A nanobody against a histidine kinase dimerisation domain

Target, the dimerisation/phosphoacceptor domain of a bacterial signal transduction histidine kinase: MDINIVRHCLHELNNYITGILGYSQLLAKKEMPEDIKTMVEKINLAANKAADAAKKILAEIHNNNERG

Starting nanobody: QVQLQESGGGLVQPGGSLRLSCAASGRTFSDALASWFRQAPGKEREFVATAGSSGSYTFYADSVQGRFTVSRDNAKNTVYLQMNSLKPEDTAVYYCAIMAQTETGTYRVYWGQGTQVTVSS

Predicted structure:
């Protein structure tokens, strides 16, 4: 496994997560029906969990590479 | 507490160049993703470019690939967007965006106020 390729893909994933998180924040400031507002909040939460997961994978890749 | 201030926008002729800056204050962002977005009148805000925390990762929208270069100076807590070969279609308000964790550990995007870029003959 080429760890540099995996690291690059994780950075690319984080770029998309930035967009999802950023757009959901902008949407949350708009007036909307309560059911739509709940869906936007769930999107924001999912983006947060995705960002945390990517950070953990990057940290794990760094640790395994040093052990290697 | 994070404040972002864009600068460097203005009026430029087609084919010209501009360099945008985004100065962050309130904390360092050397470990954060920094991105540029833009919004043309009547359109949705769209992604332009990203600079990764180390400065080794960059990513560009297809419409600006090869013409725009994102970079960062972590010592100055500043992100740059060099825009070359500008076209009328690049006319927009350009926003700096930084994705970072809050003190409670959740992730948030911090947005700047925007700087106007107008490409017109």

The site is a helical surface spanning target residues H8 to L26 and N48 to K55. The nanobody meets it with all three CDR loops and several framework residues. Numbering runs sequentially along each chain, and every substitution is in the binder. All structures, and all judgments of whether binding rises, falls or holds, come from computation rather than measurement.

The first step is L33->I + Y107->K. In CDR1, L33 rests against target N14, while Y107 in CDR3 lies on target A51 and D52 and hydrogen-bonds to N48 through its backbone. Predicted binding improves, and this becomes the current lead. I33 keeps the N14 contact, and K107 keeps the backbone bond while adding a salt bridge to D52. That charge pairing may outweigh repulsion from nearby target K55, though this step does not separate the two substitutions.

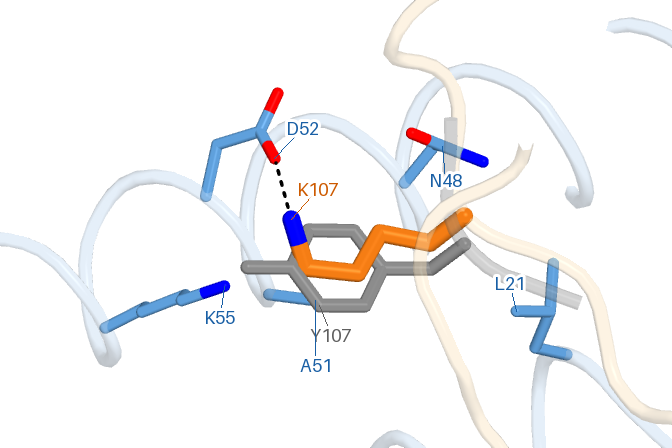
Y107->K beside target N48, A51, D52 and K55, with the old side chain gray, the new one orange and target residues blue. The close-ups each come from a single predicted structure, whose polar contacts are dashed; the text follows the consensus of the predictions, so the two can differ.

Next, R108->V replaces a CDR3 arginine that only grazes target L21 and Q25. The binder is expected to bind much less tightly. The model finds no reliable placement for it, and such slight contacts do not explain why.

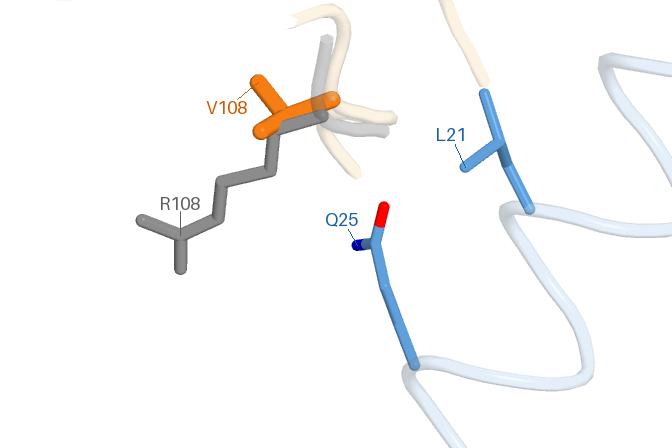
R108->V near target L21 and Q25.

M99->L alters a CDR3 residue lying against target T18 and L21. Predicted affinity is severely compromised, and no dependable complex emerges. In this lead, a branched side chain may fit less readily than flexible methionine.

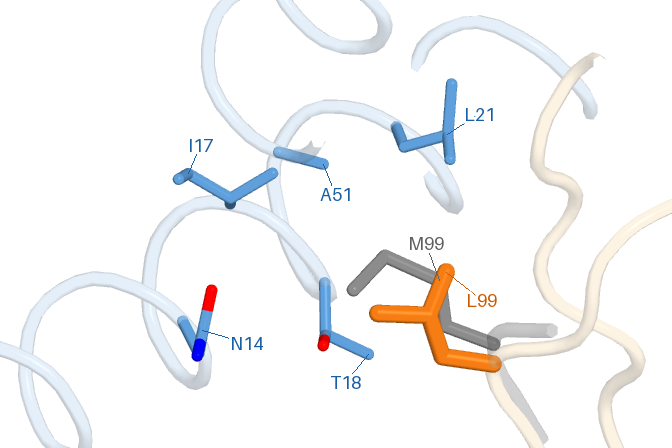
M99->L with target N14, I17, T18, L21 and A51.

Y57->I + M99->D changes that methionine along with a CDR2 tyrosine that covers target R7, H8 and H11. The pair sharply reduces modelled binding and leaves the binding mode unresolved. Burying a carboxylate near L21 is probably costly, but losing the tyrosine ring could also contribute.

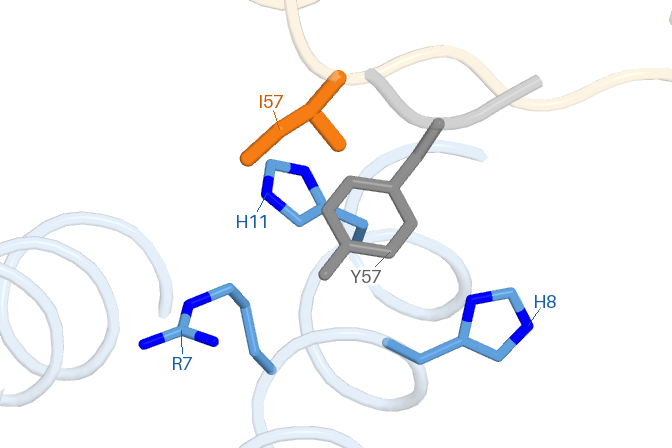
Y57->I with target R7, H8 and H11.

F59->L shrinks a CDR2 side chain that touches target H8, H11, E12 and N15. The result is probably a far worse binder, with no settled position on the target. Leucine plausibly gives up the ring's broad contact without offering these polar residues anything in return.

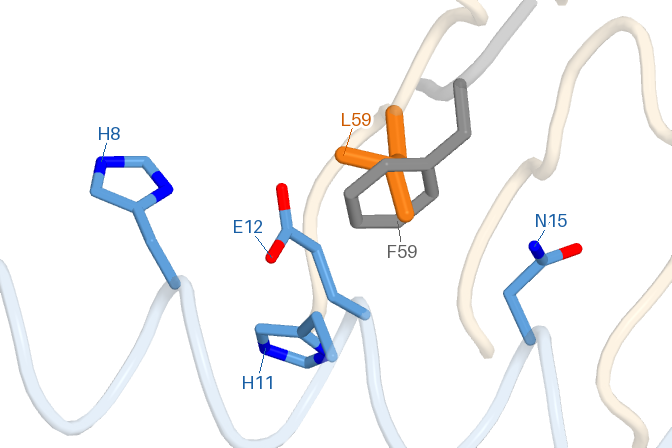
F59->L with target H8, H11, E12 and N15.

T50->V + F59->L pairs that leucine with a change to the CDR2 threonine that hydrogen-bonds to target N15. The variant is predicted to lose much of its affinity and cannot be placed with confidence. Valine lacks the bonding hydroxyl, but L59 alone already fares this poorly, so the cost of V50 is unknown.

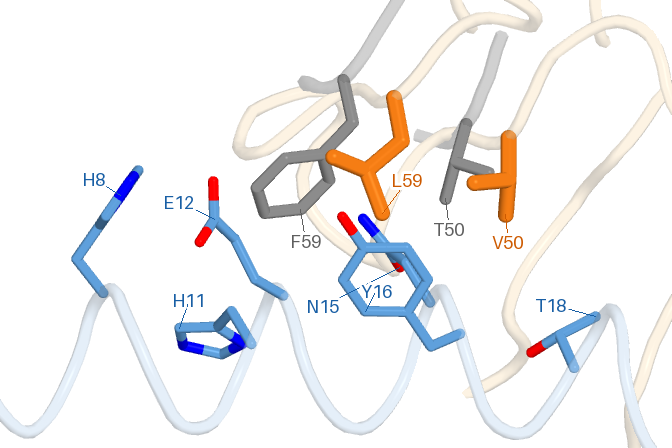
T50->V + F59->L with target H8, H11, E12, N15, Y16 and T18.

Y57->T + F59->V replaces both CDR2 rings, which together cover the target from R7 to N15. Computed binding is heavily impaired, again without a credible complex. Two short side chains probably leave too much of this helix uncovered.

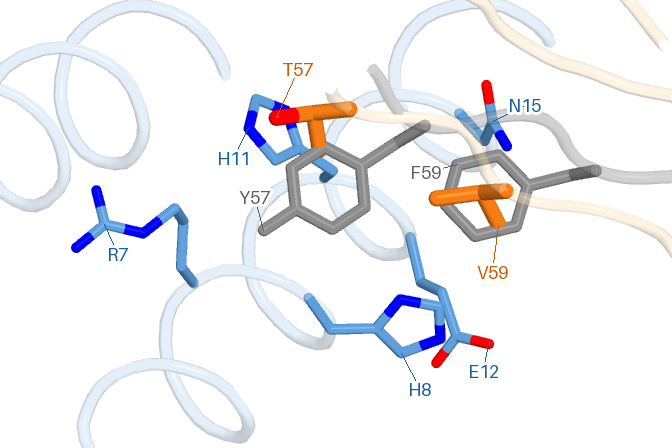
Y57->T + F59->V with target R7, H8, H11, E12 and N15.

F59->R puts a positive charge in place of the ring over target H8, H11, E12 and N15. The binder is expected to bind more tightly and becomes the current lead. R59 forms a salt bridge with target E12 and a hydrogen bond to Y16. Binder Y57 also gains a hydrogen bond to E12, although K107 loses its bridge to D52. Arginine likely succeeds by supplying the reach and polar partners that leucine and valine lack.

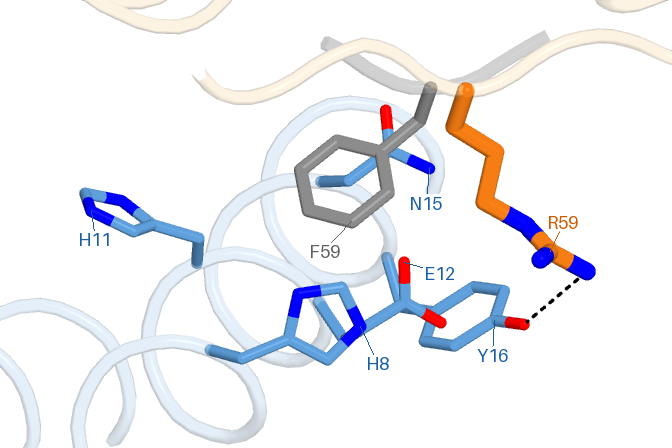
F59->R with target H8, H11, E12, N15 and Y16.

M99->Y enlarges the residue now touching target I17, T18 and L21. Predicted affinity falls steeply, and the binder has no well-defined placement. A rigid phenol ring may be too bulky for this space.

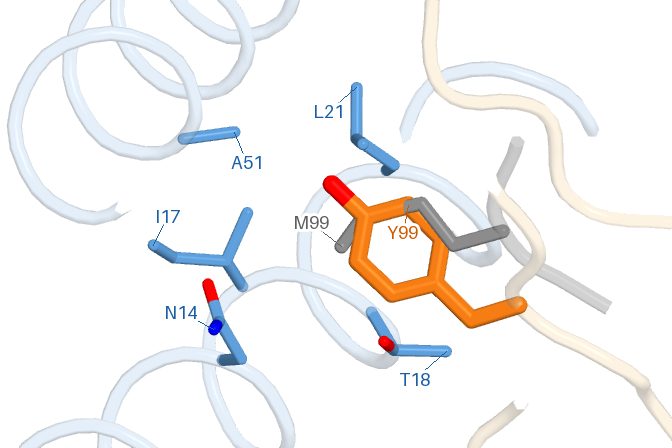
M99->Y with target N14, I17, T18, L21 and A51.

I33->F + R59->F changes the residue against target N14 and the arginine bonded to E12 and Y16. The combination greatly reduces modelled binding, yielding no trustworthy complex. The arginine's bonds are forfeited, but an earlier lead accommodated F59 and differs from this variant only at position 33, so crowding by F33 is also likely.

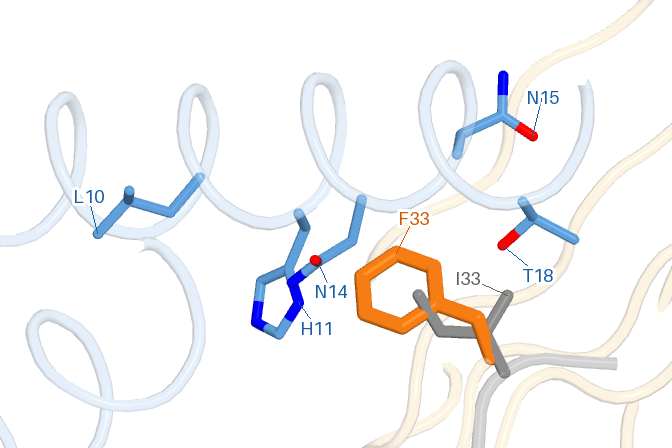
I33->F with target L10, H11, N14, N15 and T18.

M99->V + T106->Q shortens the side chain on target I17, T18 and L21 and changes a CDR3 threonine that skims N48. This is probably a worse binder. V99 touches only T18, Q106 stays peripheral, and binder V109 loses its T18 contact, although K107 regains its bridge to D52. Thinner hydrophobic packing is the likeliest cause.

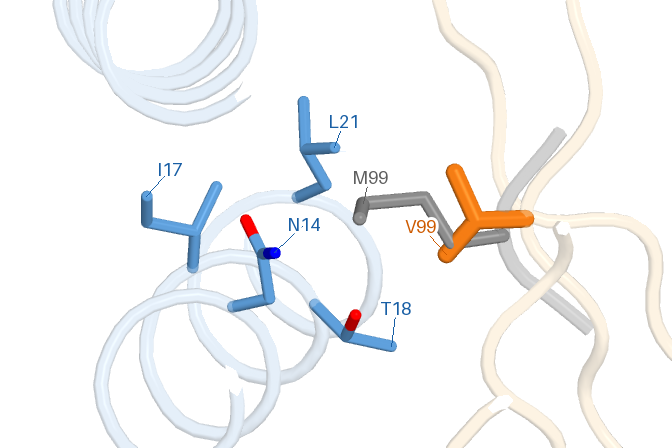
M99->V with target N14, I17, T18 and L21.

R59->F + K107->Y restores two starting residues, replacing the arginine at target E12 and Y16 and the lysine at N48 and A51. The variant is predicted to lose a great deal of affinity, and its placement is uncertain. Loss of the E12 salt bridge probably contributes. The sequence is simply the starting one with I33, which suggests that isoleucine alone does not account for the first gain.

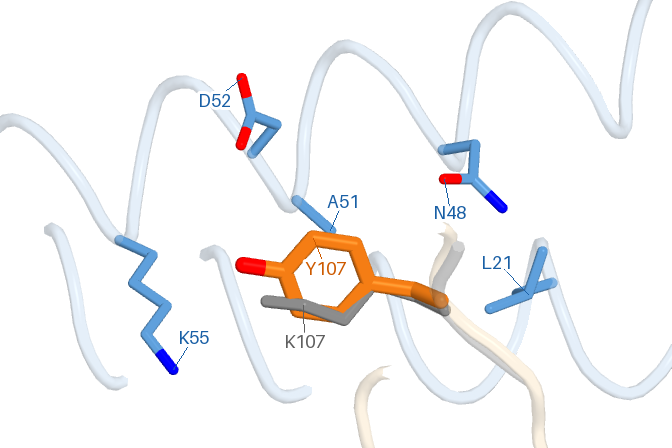
K107->Y with target L21, N48, A51, D52 and K55.

K107->W replaces the lysine that touches target A51, bonds to N48 through its backbone and sits near the like charge of K55. Predicted binding improves, making this the current lead. W107 keeps the backbone bond, spreads across N48, A51 and K55, and hydrogen-bonds to D52. The indole seems to combine broad packing with a well-placed donor while removing the repulsion.

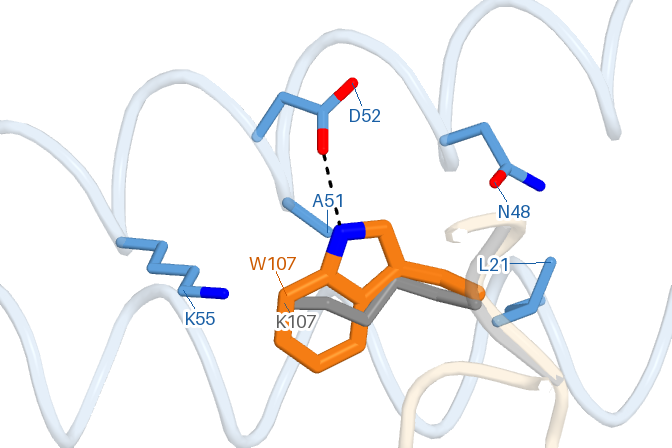
K107->W with target L21, N48, A51, D52 and K55.

T106->R + W107->M changes that tryptophan and the neighbouring threonine at the edge of target N48. The binder is expected to bind less tightly. R106 only brushes target L45 and N48. M107 touches A51 and D52 but loses the D52 hydrogen bond and the packing against N48 and K55, which probably outweighs the contacts gained by binder M99 and Q101.

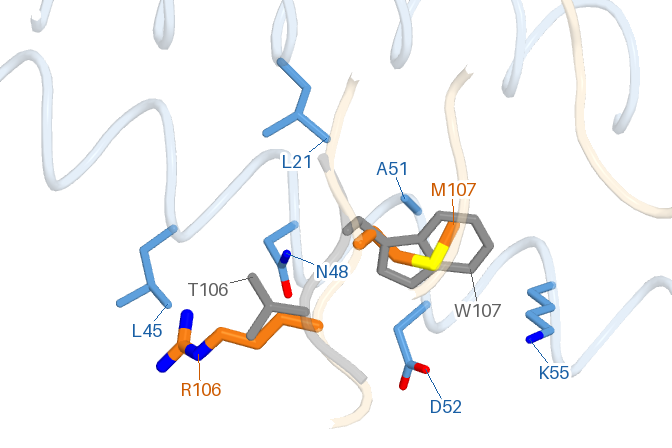
T106->R + W107->M with target L21, L45, N48, A51, D52 and K55.

S54->N alters a CDR2 serine in marginal contact with target H11. Predicted affinity is essentially unaltered, and the current lead stands. N54 makes no lasting contact, consistent with a position outside the working interface.

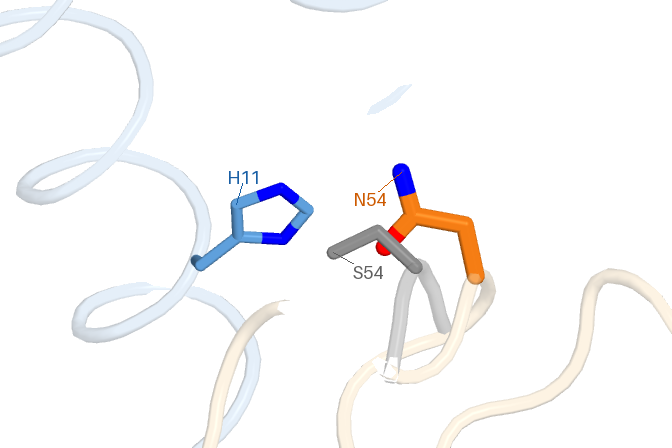
S54->N near target H11.

Q101->L + W107->L replaces a CDR3 glutamine hydrogen-bonded to target K55 and the tryptophan spanning N48 to K55. The pair strongly reduces modelled binding and gives no convincing complex. Leucine side chains can make neither the K55 nor the D52 bond, a likely cause, though the loss cannot be divided between them.

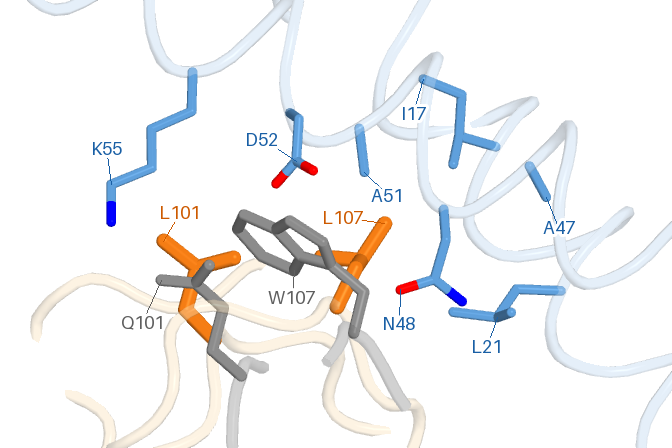
Q101->L + W107->L, laid onto the earlier design's pose, with target N48, A51, D52 and K55.

M99->L + R108->V combines two substitutions previously tried singly. M99 now lies on target N14, I17, T18 and L21, and R108 grazes L21 and Q25. The result is probably a better binder, and it becomes the current lead. L99 retains only the N14 and I17 contacts and V108 remains marginal, so contacts do not explain the gain. Each substitution alone was strongly disfavoured before R59 and W107 were present. The two may compensate for each other, or the better-anchored binder may now accommodate them.

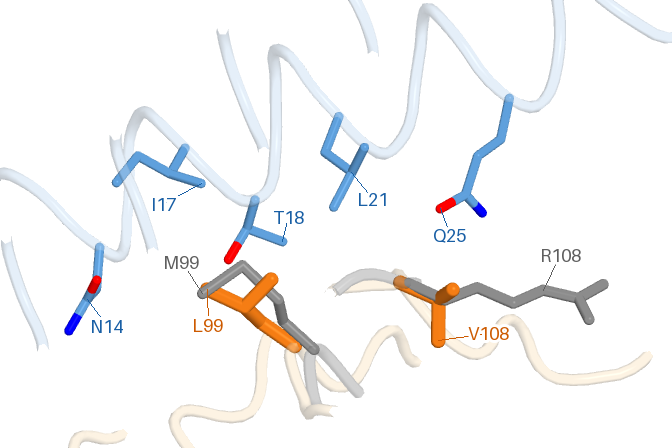
M99->L + R108->V with target N14, I17, T18, L21 and Q25.

This lead is the best design overall, carrying L33->I + F59->R + M99->L + W107 in place of Y107 + R108->V. Its interface is modelled with confidence, and its predicted binding is far better than that of the starting nanobody.

Final sequence: QVQLQESGGGLVQPGGSLRLSCAASGRTFSDAIASWFRQAPGKEREFVATAGSSGSYTRYADSVQGRFTVSRDNAKNTVYLQMNSLKPEDTAVYYCAILAQTETGTWVVYWGQGTQVTVSS

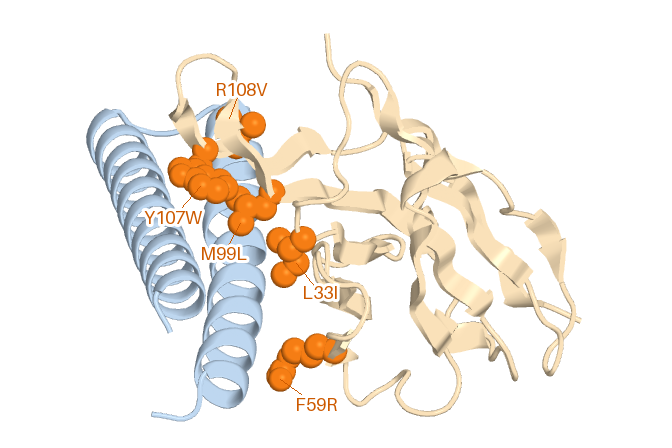
The final complex, with the target pale blue, the binder pale orange and side chains that differ from the start as orange spheres.

The predictions favor two polar anchors around a hydrophobic centre. At one, binder R59 pairs with target E12 and Y16, supported by Y57 over H8, H11 and E12, T50 bonded to N15, and a compact aliphatic residue at position 33 against N14. At the other, binder W107 covers target N48, A51 and K55 and bonds to D52, while Q101 bonds to K55. Between them, position 99 suits a medium-sized nonpolar side chain: methionine, or leucine in the company of V108, R59 and W107. Binder F37, R45, F47, V109 and W111, never varied here, complete the cover of target N15 to L26.

The predictions disfavor short aliphatic residues at binder position 59 and tyrosine at 99. Variants containing F33, D99, V99, a smaller residue at 57, or leucine or methionine at 107 also fare worse, though always alongside another substitution. Positions 54 and 106 offer little contact. Position 108 shows that a residue with little contact can still matter, and that a substitution disfavoured in one setting may be favored in another.